Designing a helical minibinder against a Pelobacter cupin

This site on a cupin domain-containing protein from Pelobacter seleniigenes poses a mixed chemical problem. Much of it is loop, with proline and aromatic rings lying close to charged glutamates, and it extends onto a partly polar strand. A binder has to cover the rings without leaving the polar groups short of partners. Nothing here was tested at the bench: all structures and all effects on binding are model predictions.

The target sequence: MNTNRLRDNQIVQVSPVKTRRIVHTDNLMMAIWDFSDGPWETPEPYHSHPQDQIVYLADGEVEFFIEEESCLLSAGDTVAVPGGLPHTVRLLTEKVRLVDTWTPLRQEFLES

The starting binder, 64 residues long: MSRKELESIAKSYERKMWNLIKKIQANAKKKDSDPAGYAATRERLFAQLDAYGDEYEKIMKELA

Folding the sequences together gives this model.
Amino acid sequence: MNTNRLRDNQIVQVSPVKTRRIVHTDNLMMAIWDFSDGPWETPEPYHSHPQDQIVYLADGEVEFFIEEESCLLSAGDTVAVPGGLPHTVRLLTEKVRLVDTWTPLRQEFLES
Amino acid sequence: MSRKELESIAKSYERKMWNLIKKIQANAKKKDSDPAGYAATRERLFAQLDAYGDEYEKIMKELA
């Protein structure tokens, strides 16, 4: 049985307002992002990668950007980001938890 | 450079990036009427936004 318990995860502080935790198999990767100090006036910088991505908003509210478009997400909502598209997020609540999934793996998240 | 100075610079980049995002969104309205102008402007604006984003991320890592 493969389990990932919070006490067994290595939490990585990415910025003063952002942490991540990673779980993966050979072909699927999930990150749990915890953001703080919202609401934010502006989103994070855009990011892109070749992997396909699905985002699940577990807690809070955000504006989610893909290229020139954006939409408002509430807890429980999902968004699909095809590989290669620049995307980012702006917090609308004090705290947000996003769950990202990718295939194939994001190798840069295994090097920490 | 002090923590307070870095935070001030980060906030300046946030404003610059937000202004560029608004310009990107406004330019998207021209996609059908002026496709070539739209494409050239879009490329320039995203390149500027990426450059500011790179500098912002360096500051945020130092503050982390």

The binder presents two helices. From the first, Met17, Trp18 and Ile21 cover the target's Thr42, Pro43, Pro45, Tyr46 and Phe65. Binder residues Ile24, Ala28, Tyr38 and Arg42 gather around target Glu68. The second helix continues past target Tyr46 and Pro45, bringing the binder's C-terminus to target Ser15 and Pro16. Every swap below is made in the binder, and each variant is compared with the best design so far.

F46I replaces a phenylalanine in the second helix that rests against the target's Tyr46, Glu67 and Pro86. The variant comes out far behind in the prediction. The model cannot place it on the target with confidence, so there are no new contacts to read. Isoleucine is also hydrophobic, which suggests that the reach and flat face of the ring are what suit this spot.

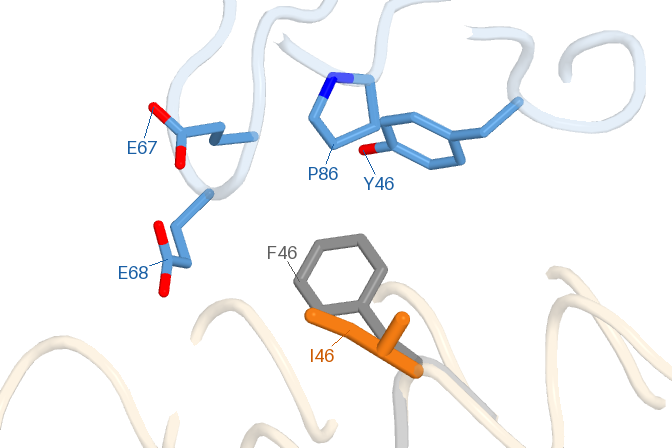
F46I overlaid on the earlier design's pose beside target Tyr46, Glu67, Glu68 and Pro86, with the old side chain gray, the new one orange and target residues blue. Throughout, dashed lines are the polar contacts of just the one model drawn; only those that persist from model to model count as bonds in the text.

L49A shortens a leucine, about a turn further along, that leans on target Tyr46. The prediction puts it roughly level with the starting design, which is retained. Alanine only grazes the tyrosine. Binder Ile21 loses target Pro43 and binder Glu57 loses Pro45 and His47, while binder Gln25 gains a hydrogen bond to target Ser70. The leucine seems dispensable, perhaps because other side chains also cover the tyrosine.

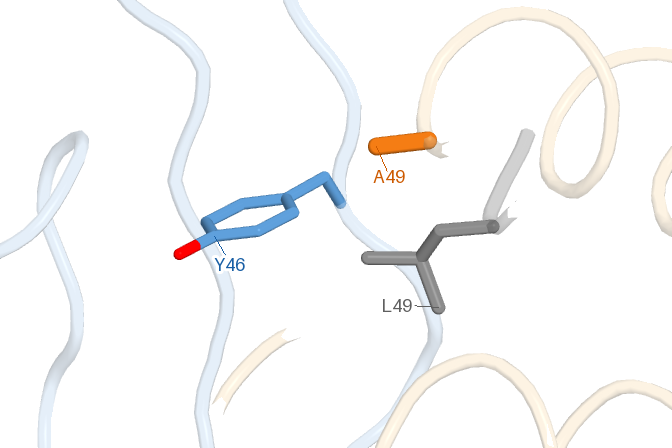
L49A next to target Tyr46.

Y56G removes a second-helix tyrosine that lies against target Pro45. This variant falls behind in the prediction. Glycine makes no lasting contact, binder Phe46 slips off target Tyr46, and binder Glu57 again loses its partners, though the Gln25 bond to target Ser70 appears. Aromatic rings stack well on proline and glycine tends to loosen a helix, so both lost packing and lost rigidity may contribute.

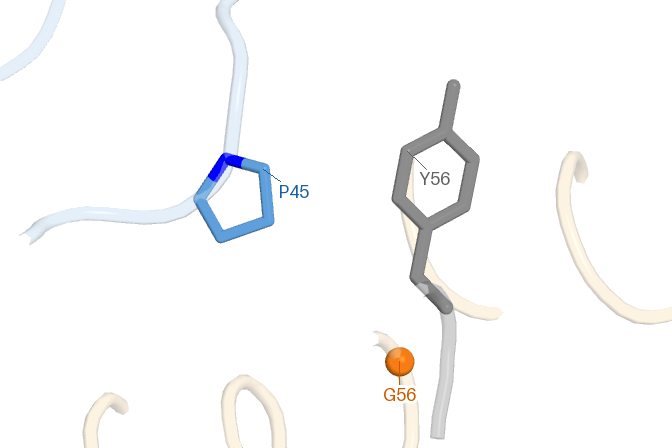
Y56G next to target Pro45.

A64I enlarges the binder's C-terminal residue, which sits just beyond the second helix and touches target Ser15. It comes out far ahead in the prediction and becomes the best design so far. The isoleucine spreads along the target strand over Gln13, Val14 and Ser15. In this model binder Met60 leaves Ser15, and binder Glu57 drops its hydrogen bond to target His47. The likely benefit is that a larger nonpolar side chain covers more of the strand, since even polar residues offer carbon surface to lie against.

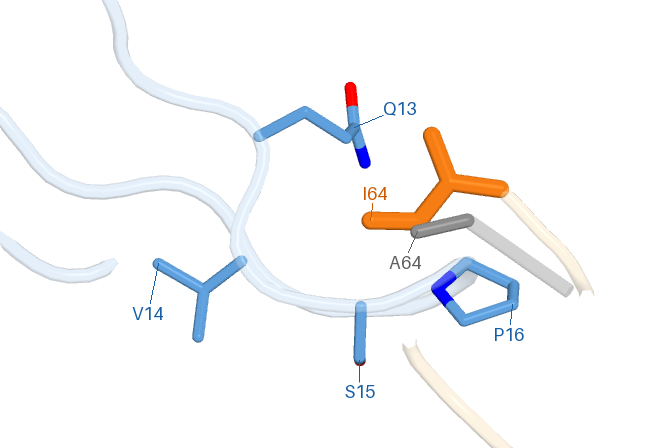
A64I beside target Gln13, Val14, Ser15 and Pro16.

M17R changes a first-helix methionine that contacts target Pro45. The prediction places it ahead, and Arg17 is carried forward with Ile64. Arginine keeps the proline contact and adds a hydrogen bond to the backbone of target Pro43. It probably suits this loop because its carbon stem can do the methionine's job while its tip donates to a backbone carbonyl.

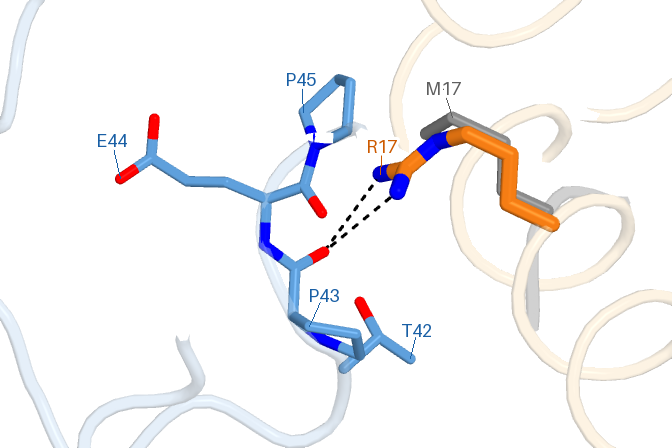
M17R beside target Thr42, Pro43, Glu44 and Pro45.

N19S alters a first-helix asparagine that has no regular partner on the target. The predicted result is essentially unchanged, and the swap is not kept. Serine also stays clear of the target, as expected for an exchange of small polar residues outside the interface.

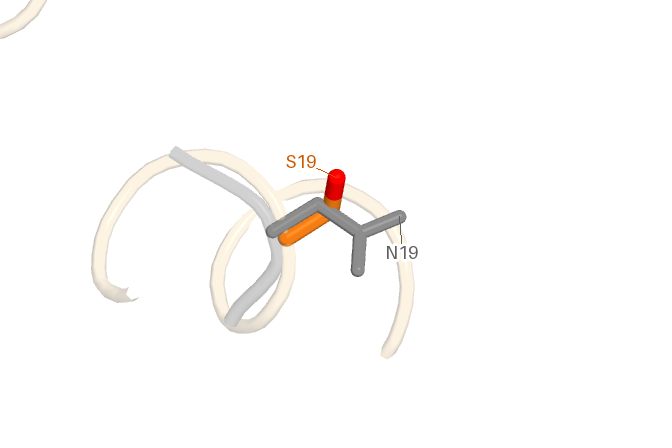
N19S, with no target residue near enough to be drawn.

F46I is now made in the binder carrying Arg17 and Ile64, where the phenylalanine still meets target Tyr46, Glu67 and Pro86. Once more it lands far behind in the prediction, with no reliable placement on the target. The gains elsewhere apparently cannot make up for this ring.

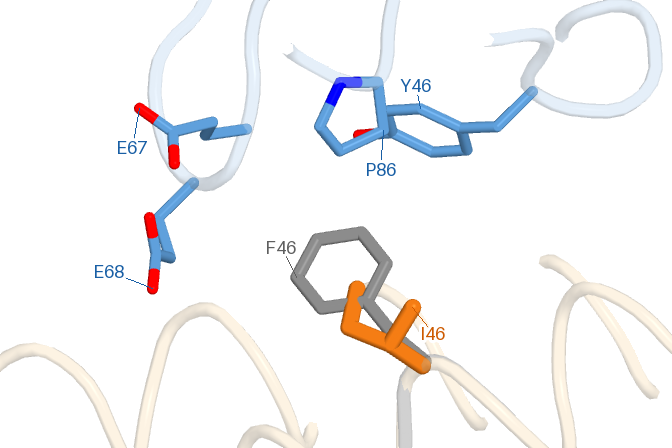
F46I overlaid on the earlier design's pose beside target Tyr46, Glu67, Glu68 and Pro86.

I24R/M60W changes a first-helix isoleucine against target Glu68 and a second-helix methionine against target Pro16. Together they come out far behind in the prediction. Arg24 touches Glu68 without forming a salt bridge, and Trp60 meets Ser15 instead of Pro16. Binder Phe46 loses target Tyr46 and Glu67, and binder Ile64 loses Gln13, although the first helix picks up contacts with target Phe65, Ser70 and Arg90. The added bulk may shift the binder on the site, but neither swap can be blamed individually.

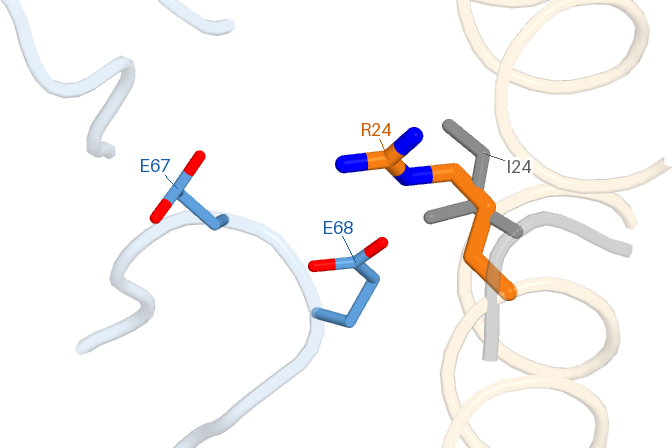
I24R beside target Glu67 and Glu68.

E14H replaces a first-helix glutamate that only brushes target Thr42. The prediction leaves this variant far behind. Yet the histidine both lies against Thr42 and hydrogen bonds to it, with no loss seen elsewhere, so the contacts do not explain the result. One possibility is that the glutamate helps stabilize the binder's own helix, which is rich in lysine and arginine.

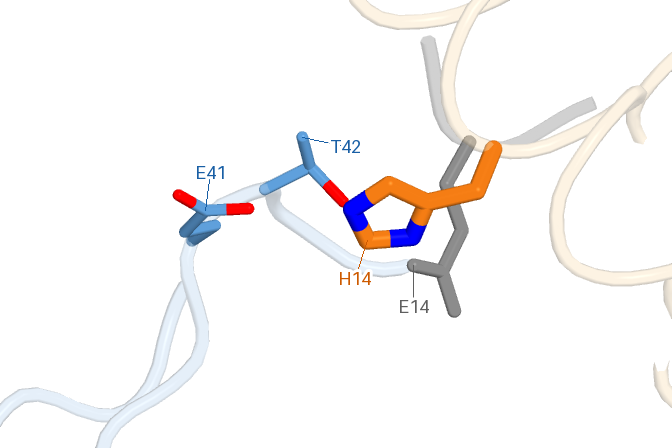
E14H beside target Glu41 and Thr42.

R17I/E57P replaces the arginine that bonds to the backbone of target Pro43, along with a second-helix glutamate that touches target Pro45 and, in the best design so far, hydrogen bonds to His47. The pair finishes far behind in the prediction. Ile17 keeps the Pro45 contact but cannot make the hydrogen bond, and Pro57 has no stable partner; binder Ile21 gains target Phe65. Proline lacks the amide hydrogen a helix needs, so distortion may add to the lost bonds, though the two swaps cannot be separated here.

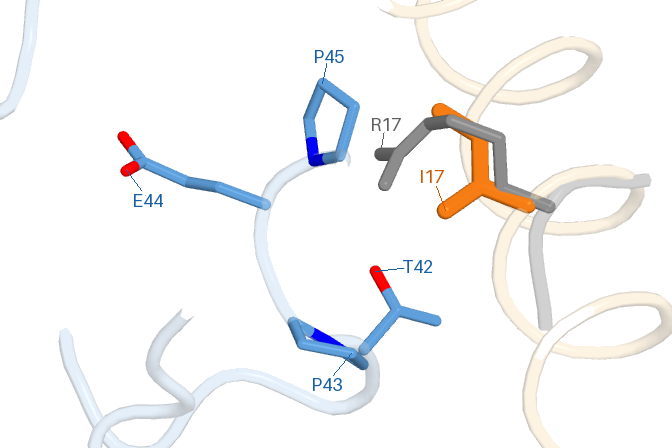
R17I beside target Thr42, Pro43, Glu44 and Pro45.

R17P changes that same arginine alone, at its place against target Pro43 and Pro45. It too is far behind in the prediction. Proline holds neither contact, and binder Glu57 also leaves Pro45, while binder Met60 and Ile64 pick up target Ser15 and Val14, respectively. The swap removes the reach and the hydrogen bond donor together, and probably strains the first helix.

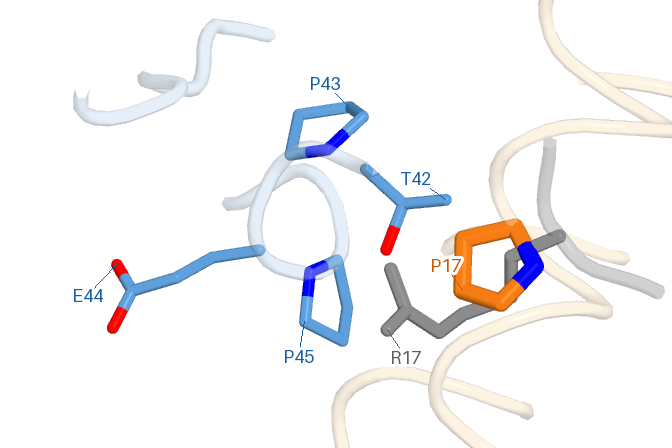
R17P beside target Thr42, Pro43, Glu44 and Pro45.

I24L/R42K makes two conservative swaps. Binder Ile24 rests on target Glu68, and binder Arg42, in the second helix, lies along Glu68 and forms salt bridges with it and Glu67. This combination comes out ahead in the prediction, so both swaps join Arg17 and Ile64 in the best design so far. Leu24 stays on Glu68, and Lys42 keeps the salt bridges while its stem now lies along Glu67. A better fit around the glutamates is plausible, as is leucine's greater preference for helices, but the credit belongs to the pair.

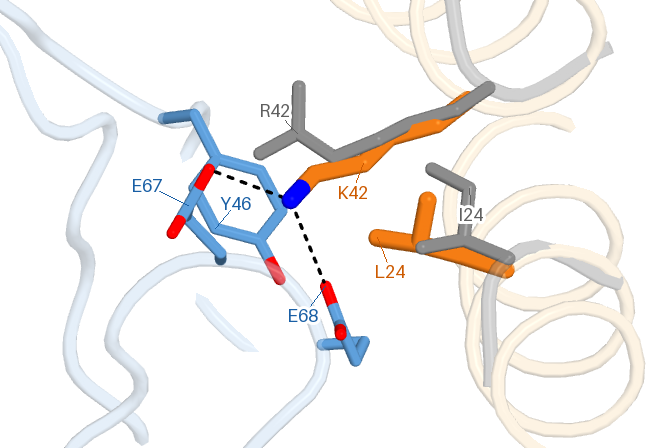
R42K and I24L beside target Tyr46, Glu67 and Glu68.

K42R/I64A restores two starting residues, replacing the lysine at target Glu67 and Glu68 and the isoleucine on target Gln13 and Ser15. In the prediction it drops behind. Arg42 keeps the salt bridges and leans on Glu68 again, Ala64 still reaches Gln13 and Ser15, and binder Met60 regains Ser15. Less coverage of the strand would fit the earlier A64I result, which leaves the separate worth of Lys42 unsettled.

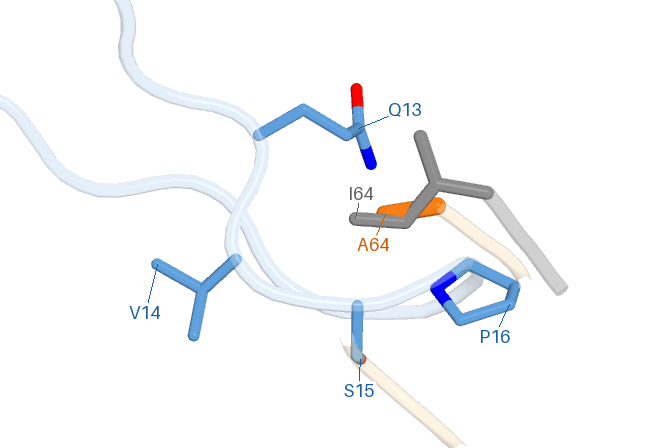
I64A beside target Gln13, Val14, Ser15 and Pro16.

E57N shortens and neutralizes the glutamate that touches target Pro45 and hydrogen bonds to His47. The variant about ties in the prediction, and Glu57 stays. Asparagine makes only glancing contact with Pro45 and no bond to His47. That bond therefore seems to be worth little, perhaps because water serves both partners nearly as well.

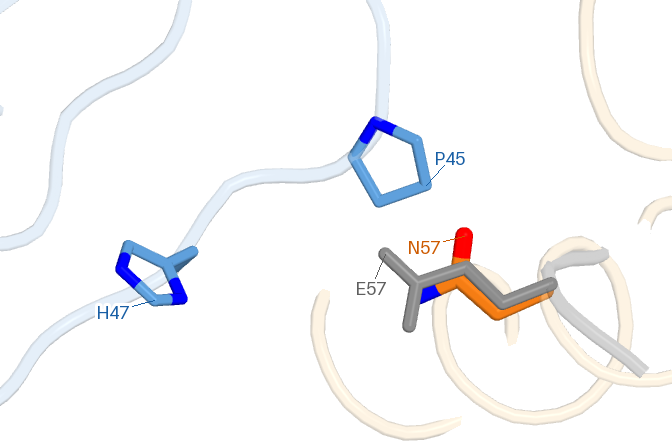
E57N beside target Pro45 and His47.

Y56P puts proline in place of the tyrosine on target Pro45. It trails far behind in the prediction. Pro56 does not engage the target, and further along the binder, Glu57 loses target His47, Met60 loses Pro16 and Ile64 loses Gln13. The first helix gains contacts with target Glu44, Phe65 and Ser70. As with glycine, the ring is gone, and the losses toward the C-terminus suggest that proline also bends the helix.

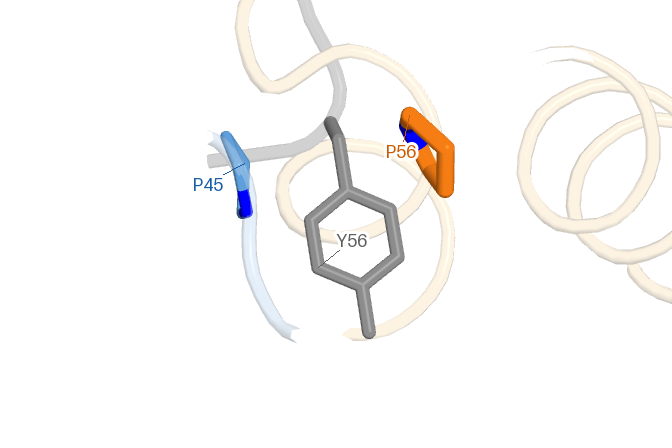
Y56P next to target Pro45.

E14Q/E57Y removes two binder glutamates, one skimming target Thr42 and the other at target Pro45 and His47. The prediction ranks it behind the best design so far. Gln14 remains at the fringe of Thr42, while Tyr57 contacts Pro45 without bonding to His47. Since E57N gave up that bond at no clear cost, the tyrosine's bulk or the lost charge at position 14 is a likelier cause, but neither is isolated.

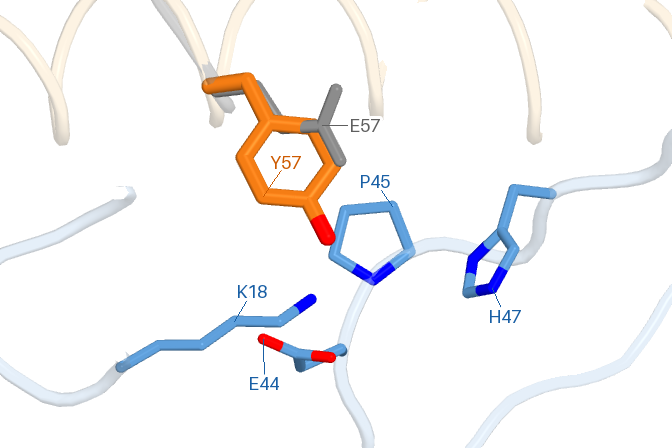
E57Y beside target Lys18, Glu44, Pro45 and His47.

I64S puts a small polar residue in place of the terminal isoleucine on target Gln13 and Ser15. It comes out behind in the prediction. Serine touches Ser15 and Pro16 but no longer reaches Gln13. With both alanine and serine faring worse than isoleucine, nonpolar bulk is the likely requirement here.

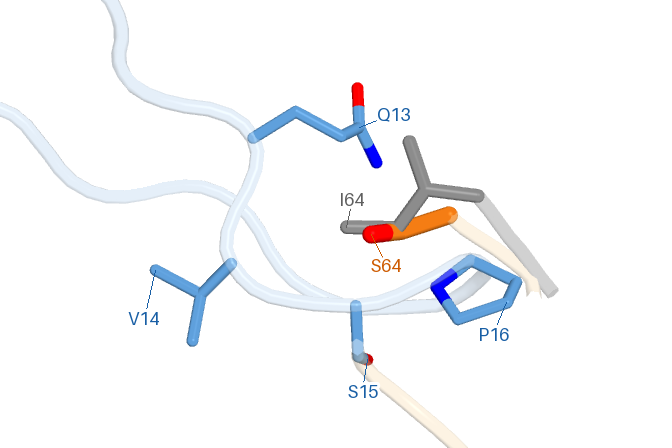
I64S beside target Gln13, Val14, Ser15 and Pro16.

The best design overall carries M17R/I24L/R42K/A64I. It comes out far ahead of the starting binder in the prediction, and its interface is modelled with confidence.

The final binder sequence: MSRKELESIAKSYERKRWNLIKKLQANAKKKDSDPAGYAATKERLFAQLDAYGDEYEKIMKELI

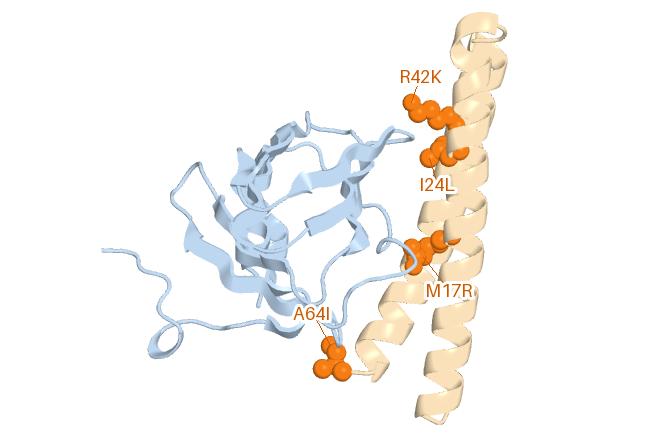
The whole final complex, with the target pale blue, the binder pale orange and the side chains that differ from the start shown as orange spheres.

On this target, the predictions favor aromatic rings against the loops: binder Phe46 at target Tyr46, Glu67 and Pro86, and binder Tyr56 at Pro45. They favor a long hydrogen bond donor, Arg17, reaching the backbone of target Pro43, and a sizeable nonpolar residue, Ile64, on the strand at Gln13 and Ser15. Around target Glu67 and Glu68, they favor nonpolar Leu24 paired with positively charged Lys42. Binder Trp18, Ile21, Ala28 and Tyr38 also sit in the interface, but were never varied.

Binder positions 19, 49 and 57 accept serine, alanine and asparagine, respectively, with little predicted change, while Glu14 appears best left alone despite its marginal contact. The predictions argue against proline or glycine at the helical contact positions tried, isoleucine in place of Phe46, a small residue at 64, and arginine at 24 combined with tryptophan at 60.